The binder covered a largely helical surface of a DUF922 domain-containing Zn-dependent protease from Hymenobacter, where a band of aromatic and aliphatic side chains runs between polar, charged edges. All structures and outcomes here came from computational prediction, and none was measured at the bench.

Target sequence: MKTFVVRSSSWIADHARTPYTLNHEQRHFDVVKLVVERFKQRIRQDTLSVDYYAGHLQHQYLKSYQEMNRLQEQYDGETGNGTNDAAQTRWNERITKELQALGVVQ

Starting design, an 84-residue minibinder: QPPEDASVEVVTLDEDDDDGTLVLAVILRDEETGDTMVVIFELNPDTGDPKVLKVFPSEEFDRKLRRKAYQAAFQALMLLVLRQ

Predicted complex (target, then binder):
């Protein structure tokens, strides 16, 4: 594993400069979180078929990956890559609501 | 599929000895154009919540690199989940 060192104080100051752009990009990763949390709930509910566990897990992983890609494309398509403020607000609210429904604390 | 992301590099920049917080860098390169994107984010080890600290370039980045960034983040979070 290759280690890359970044001076955190310098980067953090730059990071906080553009709240709107950061919000749009943060939602991309919140979508990742959302899909991963859905995956966790599915595999916990499906518990304990040892014979199919590896194949089942691979299948659920792939389905989650495909779901994530579809949501990301929908997100950027509807928000115009962050240029549509009204759509961005709706997506911010949607993601927050869906994460809360999964028990994720903001 | 995630395996083609072999051109994607995930690097652990820091792990806090006290609370276990991880700081990760996802380094992406478009092999055709040479364009590079880096996303630095913090993971809460208890919840797996990602907090984006920095994106390079910070203004507008190539849609192809952005797609690879969140795909790499998916892999990283899934690895944390599957380790548990």
């Amino acid at each position: 594993m290759k280690t890359f060192v970044v001076r955190s104080s310098s980067w953090i100051a730059d990071h906080a400069r553009t709240p709107y752009t950061l919000n749009h990009e943060q939602r991309h990763f919140d979508v990742v979180k959302l899909v991963v949390e859905r995956f966790k709930q599915r595999i916990r509910q499906d518990t304990l078929s040892v014979d199919y566990y590896a194949g089942h897990l691979q299948h659920q992983y792939l389905k989650s990956y495909q779901e994530m890609n579809r949501l990301q494309e929908q997100y950027d398509g509807e928000t115009g890559n962050g240029t549509n403020d009204a759509a961005q607000t709706r997506w911010n609210e949607r993601i927050t609501k869906e994460l809360q429904a999964l028990g994720v604390v903001q | 599929q995630p395996p083609e992301d072999a051109s994607v590099e995930v690097v652990t920049l820091d792990e806090d000895d006290d609370d276990g917080t991880l700081v990760l860098a996802v380094i992406l390169r478009d092999e055709e154009t040479g364009d590079t994107m880096v996303v630095i984010f913090e993971l809460n080890p208890d919840t797996g919540d990602p907090k984006v600290l920095k994106v390079f370039p910070s203004e507008e980045f190539d849609r192809k690199l952005r797609r690879k960034a969140y795909q790499a983040a998916f892999q990283a979070l899934m690895l944390l989940v599957l380790r548990q």

In the starting model, the binder's helix laid Y70, A73, F74, L77, M78, V81 and L82 along that band, which includes target F29, V32, V36, F39, Y61 and M68. The binder's fourth strand made backbone hydrogen bonds to target Q26 and K33, and binder R66 formed salt bridges with target E25 and D76. Each step below applied changes to the binder, starting from the best design so far, and was judged against that design.

With F56L+F74L, the modelled interface deteriorated. Binder F56 had rested on target W11, while F74 had sat among target V32, V36, Y61, S64, Y65 and M68. Leucine offers less surface than phenylalanine and may have filled these sites poorly, but the variant could not be placed reliably, and neither change was tested alone.

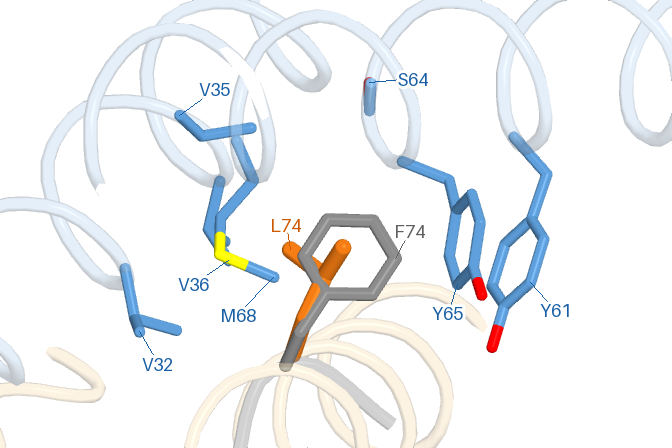
F74L among target V32, V36, Y61, Y65 and M68, with the old side chain in gray, the new one in orange and target residues in blue. The close-ups each come from a single predicted structure, whose polar contacts are dashed; some don't hold up in repeat predictions, and the text doesn't count them.

K54E left the modelled interaction about as strong as before. The lysine, on the fourth strand, had lain against target H15, whereas the glutamate only grazed target I12 and R17. Tolerance of a charge reversal suggested that the lysine contributed little.

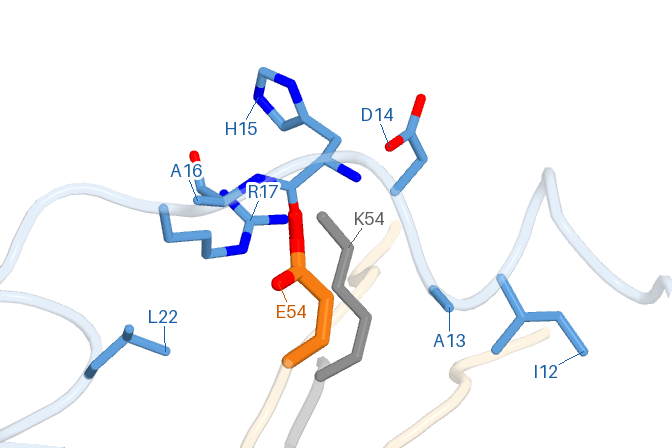
K54E near target I12, H15 and R17.

V52A+A69E underperformed in silico. Binder V52 had made a backbone hydrogen bond to target Q26 and nestled against Q26 and F29, and binder A69 had skimmed the same ring. No dependable pose emerged for the variant. Trimming the valine or bringing a charge near target F29 could each have been costly.

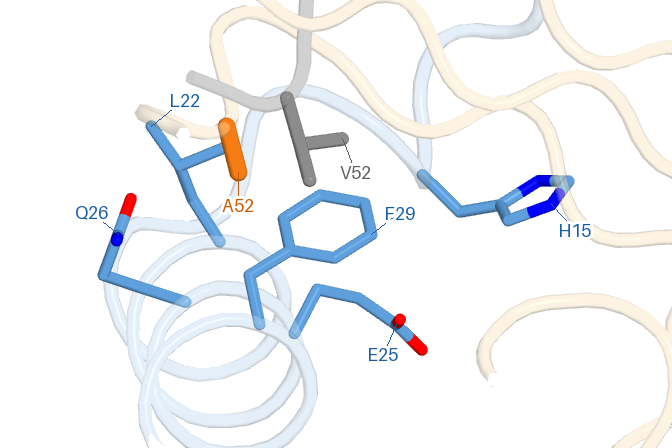
V52A beside target L22, Q26 and F29.

E9R+P50Q made no appreciable difference to the modelled interface. Binder Q50 kept the backbone hydrogen bond to target Q26 but gave up proline's packing against target F29 and K33, and binder F56 left target W11. The new R9 scarcely reached target M1. The contacts did not explain why these losses were tolerated.

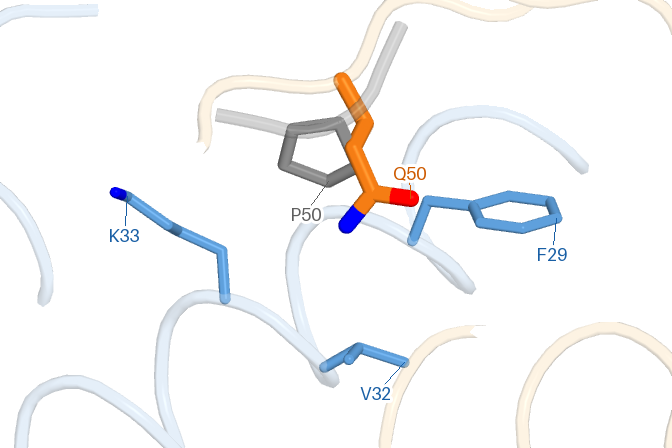
P50Q next to target F29, V32 and K33.

P50M made the modelled interaction much stronger and gave the new best design so far. Methionine preserved the backbone bond to target Q26 and packed against target F29 and V32, where proline had met F29 and K33. The pose shifted, bringing binder F41 onto target F29, while some packing elsewhere lapsed, including binder F56 on target W11. Since the similarly sized glutamine had brought no gain, a nonpolar side chain reaching the hydrophobic band was probably what mattered.

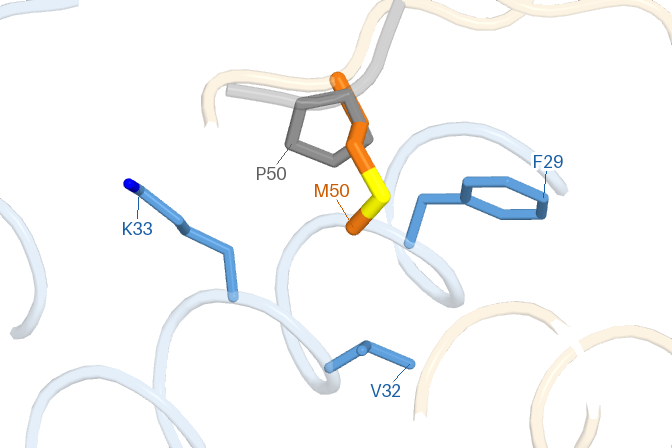
P50M next to target F29, V32 and K33.

The modelled interface deteriorated sharply with Y70L+Q71N. On the binder's helix, L70 retained target H28 and Q72 and picked up F29 and V32, but lost M68. Binder Q71 had hydrogen-bonded to target Y65 and N69, which the shorter asparagine hardly reached. New contacts, including a salt bridge from binder R67 to target E73, did not compensate. The missing ring, the shortened amide or both may have been responsible.

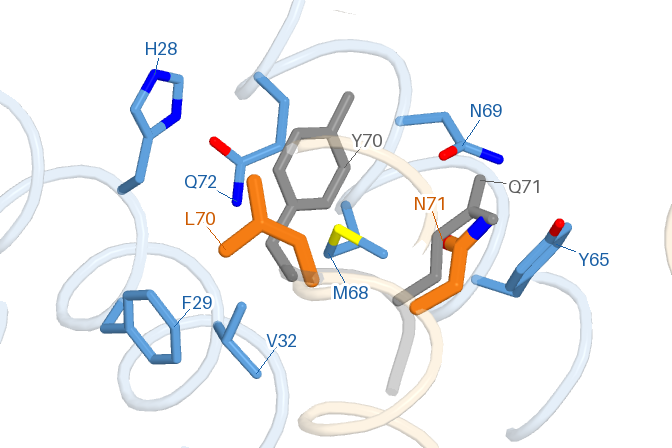
Y70L+Q71N among target H28, Y65, M68, N69 and Q72.

M50E weakened the modelled interaction. Glutamate held none of methionine's contacts with target Q26, F29 and V32, and as the pose shifted, binder F41 came off target F29 and binder L77 off target K33. A carboxylate is costly to strip of water, which plausibly made it a poorer match for this greasy patch.

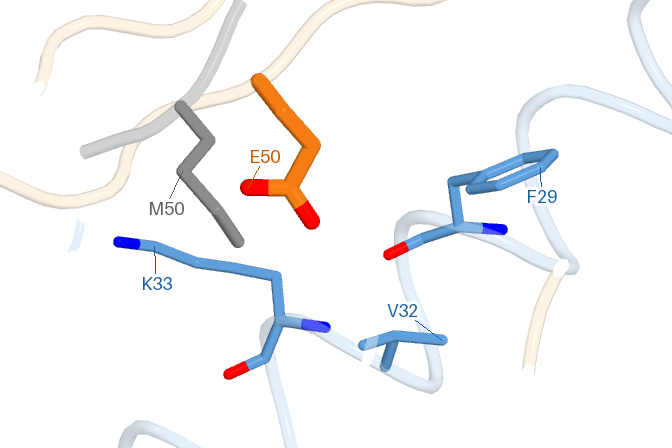
M50E next to target F29, V32 and K33.

M37N+E60R outperformed the P50M design in silico, and both changes were carried forward. Binder E60, in a loop, had lacked a stable partner, but arginine reached the backbone of target N81 with a hydrogen bond. Binder N37 lost methionine's faint contact with target E25. The pose shifted, and binder R66 settled back onto target H28. A long hydrogen-bond donor seemed to suit this polar edge, though the step did not separate the two changes.

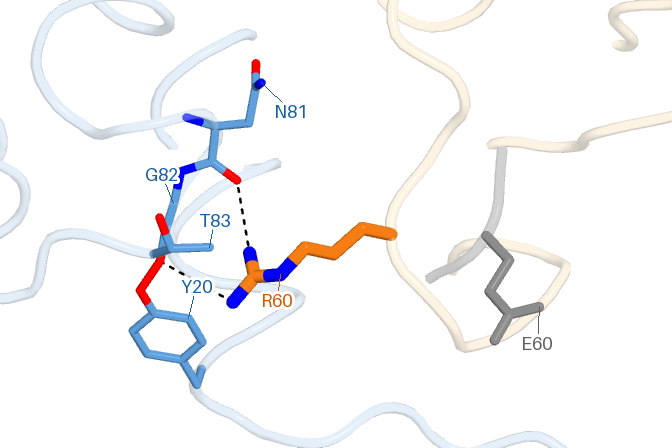
E60R near target Y20, N81, G82 and T83.

After D30P+S58V, the modelled interface was essentially unchanged. Binder position 30 made no lasting target contact as either residue, and valine at 58 removed only a glancing contact with target T21. Both positions appeared peripheral, and neither change was kept.

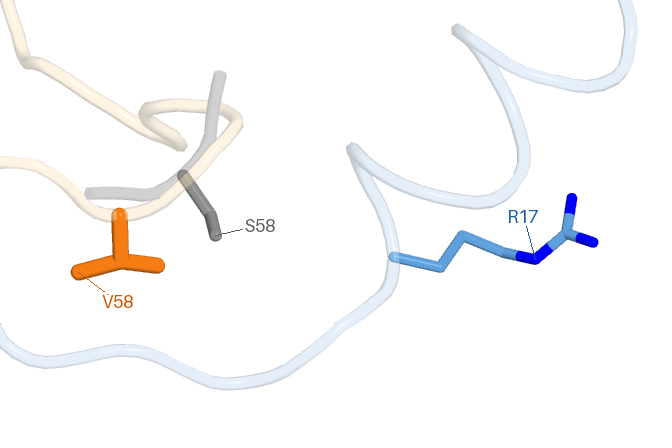
S58V with target R17.

L22A+Q71G gave a weaker modelled interaction. Glycine removed the side chain with which binder Q71 had hydrogen-bonded to target Y65 and N69. Binder Y70 left target M68 for E25, H28 and F29, and binder R66 lost its salt bridge to target D76. Glycine also tends to loosen helices. Binder position 22 had no steady target contact before or after, but shrinking it might have disturbed the binder's own packing.

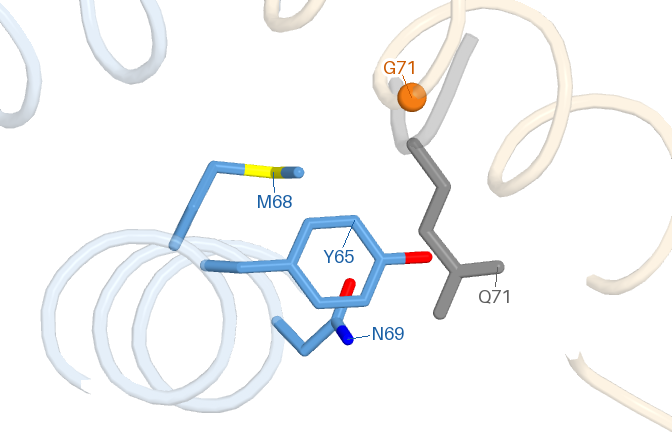
Q71G beside target Y65, M68 and N69.

In silico, L53I+F74M underperformed the best design so far. Binder position 53 merely brushed target L22 with either side chain. Methionine at 74 kept most of phenylalanine's neighbours but lost target V36, and binder R66 slipped off target H28. Together with the earlier leucine variant, this suggested that the pocket preferred a broad, rigid ring, although each test included a second change.

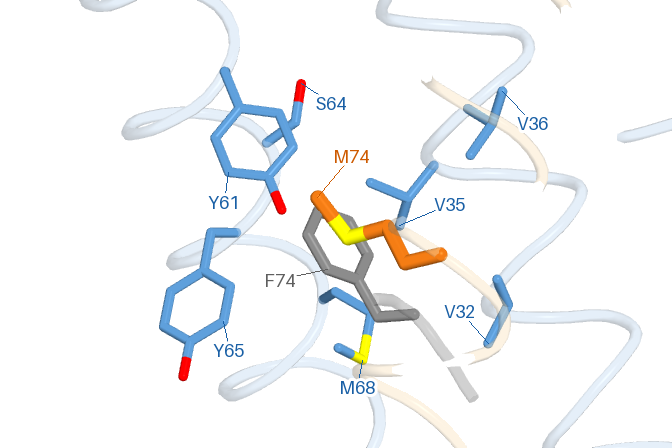
F74M among target V32, V36, Y61, Y65 and M68.

The modelled interface improved with V11T+F61M, and the pair was retained. Binder F61 had by then only skimmed target E25, whereas methionine made a backbone hydrogen bond to it and lay against both E25 and H28. Binder R60 took over the salt bridge to target E25 from binder R66, which now packed against target D76. T11 lost valine's marginal contact with target M1. A flexible side chain at 61 may have let the loop seat more closely, but a contribution from V11T could not be excluded.

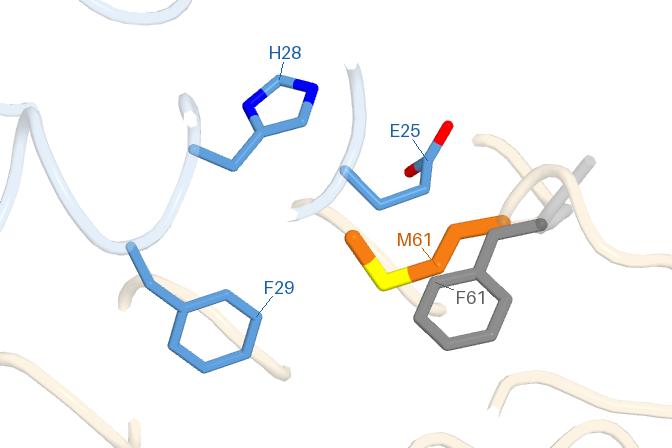
F61M beside target E25, H28 and F29.

With V39I+K54S, the modelled interaction got weaker. Binder I39 still met target F29, and S54 made only fleeting contacts around target H15, much as the lysine had by this stage. The pose shifted, however, taking binder V52 and V55 off target L22 and returning the salt bridge with target E25 from binder R60 to R66. Either change could have prompted that movement.

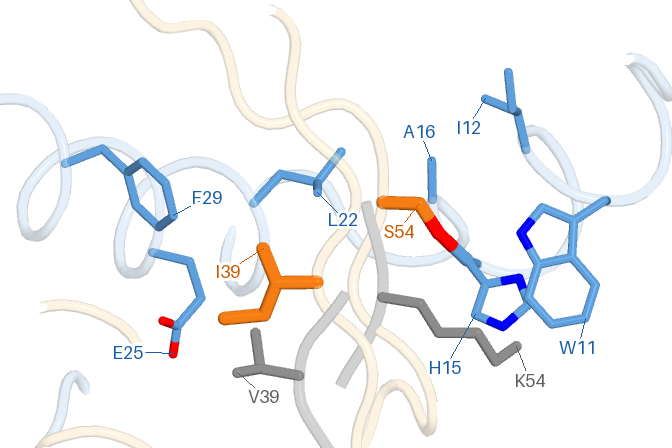
V39I+K54S with target W11, H15, L22, E25 and F29.

E9R+D49N performed on a par with the best design so far in silico and was not kept. Binder position 9 stayed clear of steady target contact. Asparagine at 49 traded the salt bridge with target K33 for a hydrogen bond to the backbone of target V105, so one polar contact may have offset the other.

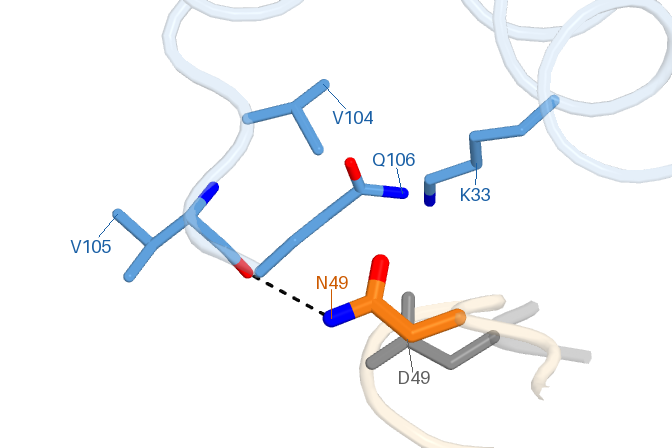
D49N near target K33, V104, V105 and Q106.

V26E+S58V underperformed by a wide margin in silico. Neither binder position had held a stable target contact, yet the binder adopted a different pose, with E26 just grazing target R7 and Q26. S58V had been tolerated in an earlier pair, which pointed to V26E without proving it. A charge in the second strand may have upset the sheet that supported the binding face.

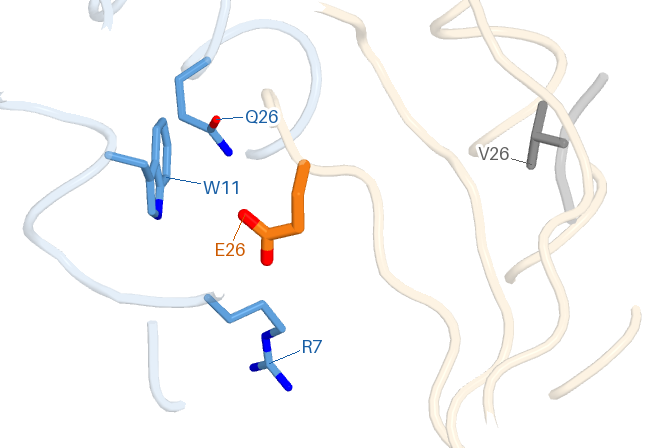
V26E with target R7, W11 and Q26, the old binder laid onto the new pose.

V39I alone caused the modelled interface to deteriorate. Isoleucine touched target F29 as valine had, but the pose shifted again. Binder R60 lost its salt bridge to target E25, and binder M61 its packing against target E25 and H28. New salt bridges, from binder E59 to target R17 and binder R66 to target E25, did not make up for this. The extra carbon probably acted as a wedge, and it could also account for the result of V39I+K54S.

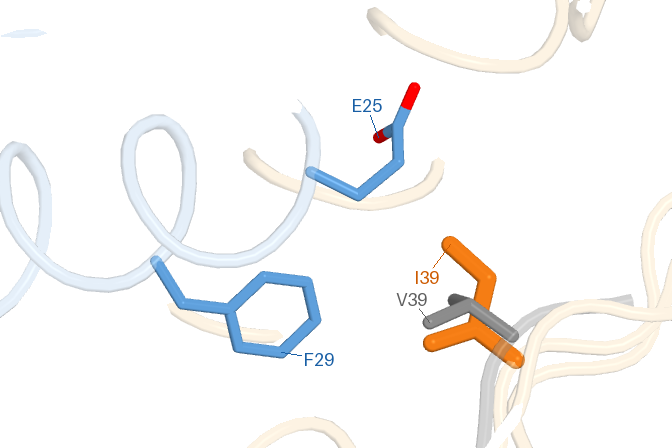
V39I beside target E25 and F29, the old binder laid onto the new pose.

The modelled interaction became far weaker with D14V+M78R. Binder M78 had fitted against target V36, F39 and Y61, of which arginine kept only Y61. Binder V14 gained backbone hydrogen bonds with target F4 and V6, while binder R60 lost its links to target E25 and N81. A charge in the hydrophobic band was a likely cost, though the new backbone pairing may also have pulled on the rest of the interface.

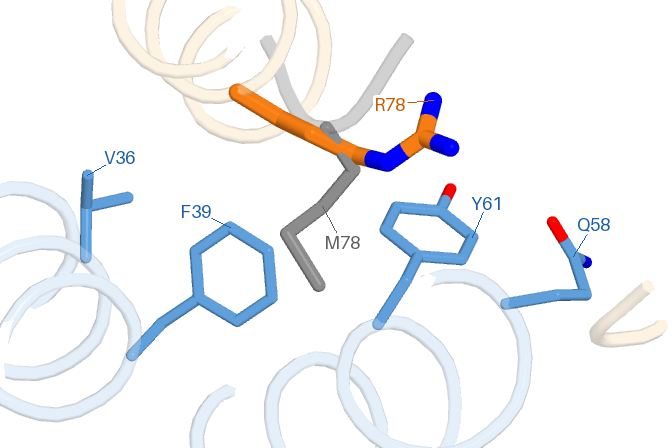
M78R among target V36, F39, Q58 and Y61.

K51R+A76V left the modelled interface about level, and neither change was adopted. Binder K51 had leaned on target A16 and hydrogen-bonded to its backbone, whereas arginine only brushed target Q26. Binder position 76 had no regular target partner as alanine or valine. The lysine's contact therefore seemed dispensable.

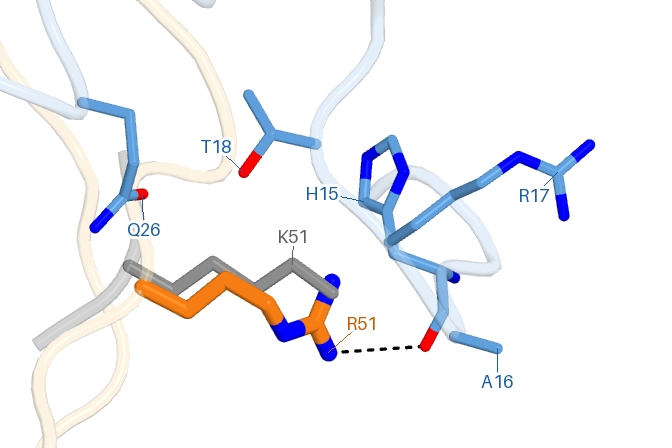
K51R near target H15, A16, R17 and Q26.

The best design overall carried V11T+M37N+P50M+E60R+F61M. It far outperformed the starting design in silico, and its interface was predicted with confidence.

Final sequence: QPPEDASVEVTTLDEDDDDGTLVLAVILRDEETGDTNVVIFELNPDTGDMKVLKVFPSERMDRKLRRKAYQAAFQALMLLVLRQ

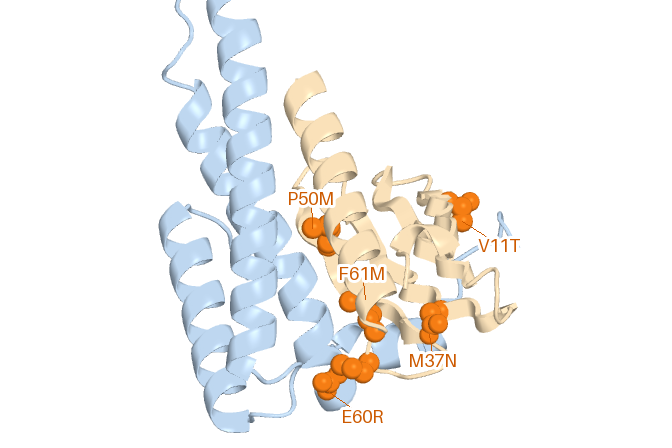
The whole final complex, with the target in pale blue, the binder in pale orange and side chains that differ from the start as orange spheres.

For this target, the predictions favored a binder that covered the hydrophobic band with closely fitted nonpolar side chains. The clearest case was methionine at binder position 50, against target F29 and V32, with valine preferred to isoleucine at binder 39. Paired changes also supported keeping valine at binder 52, aromatic rings at 70 and 74, and methionine at 78. Around this core, the favored design had strand backbone hydrogen bonds to target Q26, a glutamine at 71 long enough to reach target Y65, and a flexible methionine at 61 against target E25 and H28. Its arginines at 60 and 66 engaged the polar edge formed by target E25, D76 and N81.

The predictions argued against a negative charge at binder 50 and extra bulk at 39. With less certainty, because the changes came in pairs, they disfavored charges at binder 26, 69 and 78 and smaller side chains at 52, 70, 71 and 74. The changes tried at binder 9, 30, 49, 51 and 76 were tolerated but brought no predicted gain.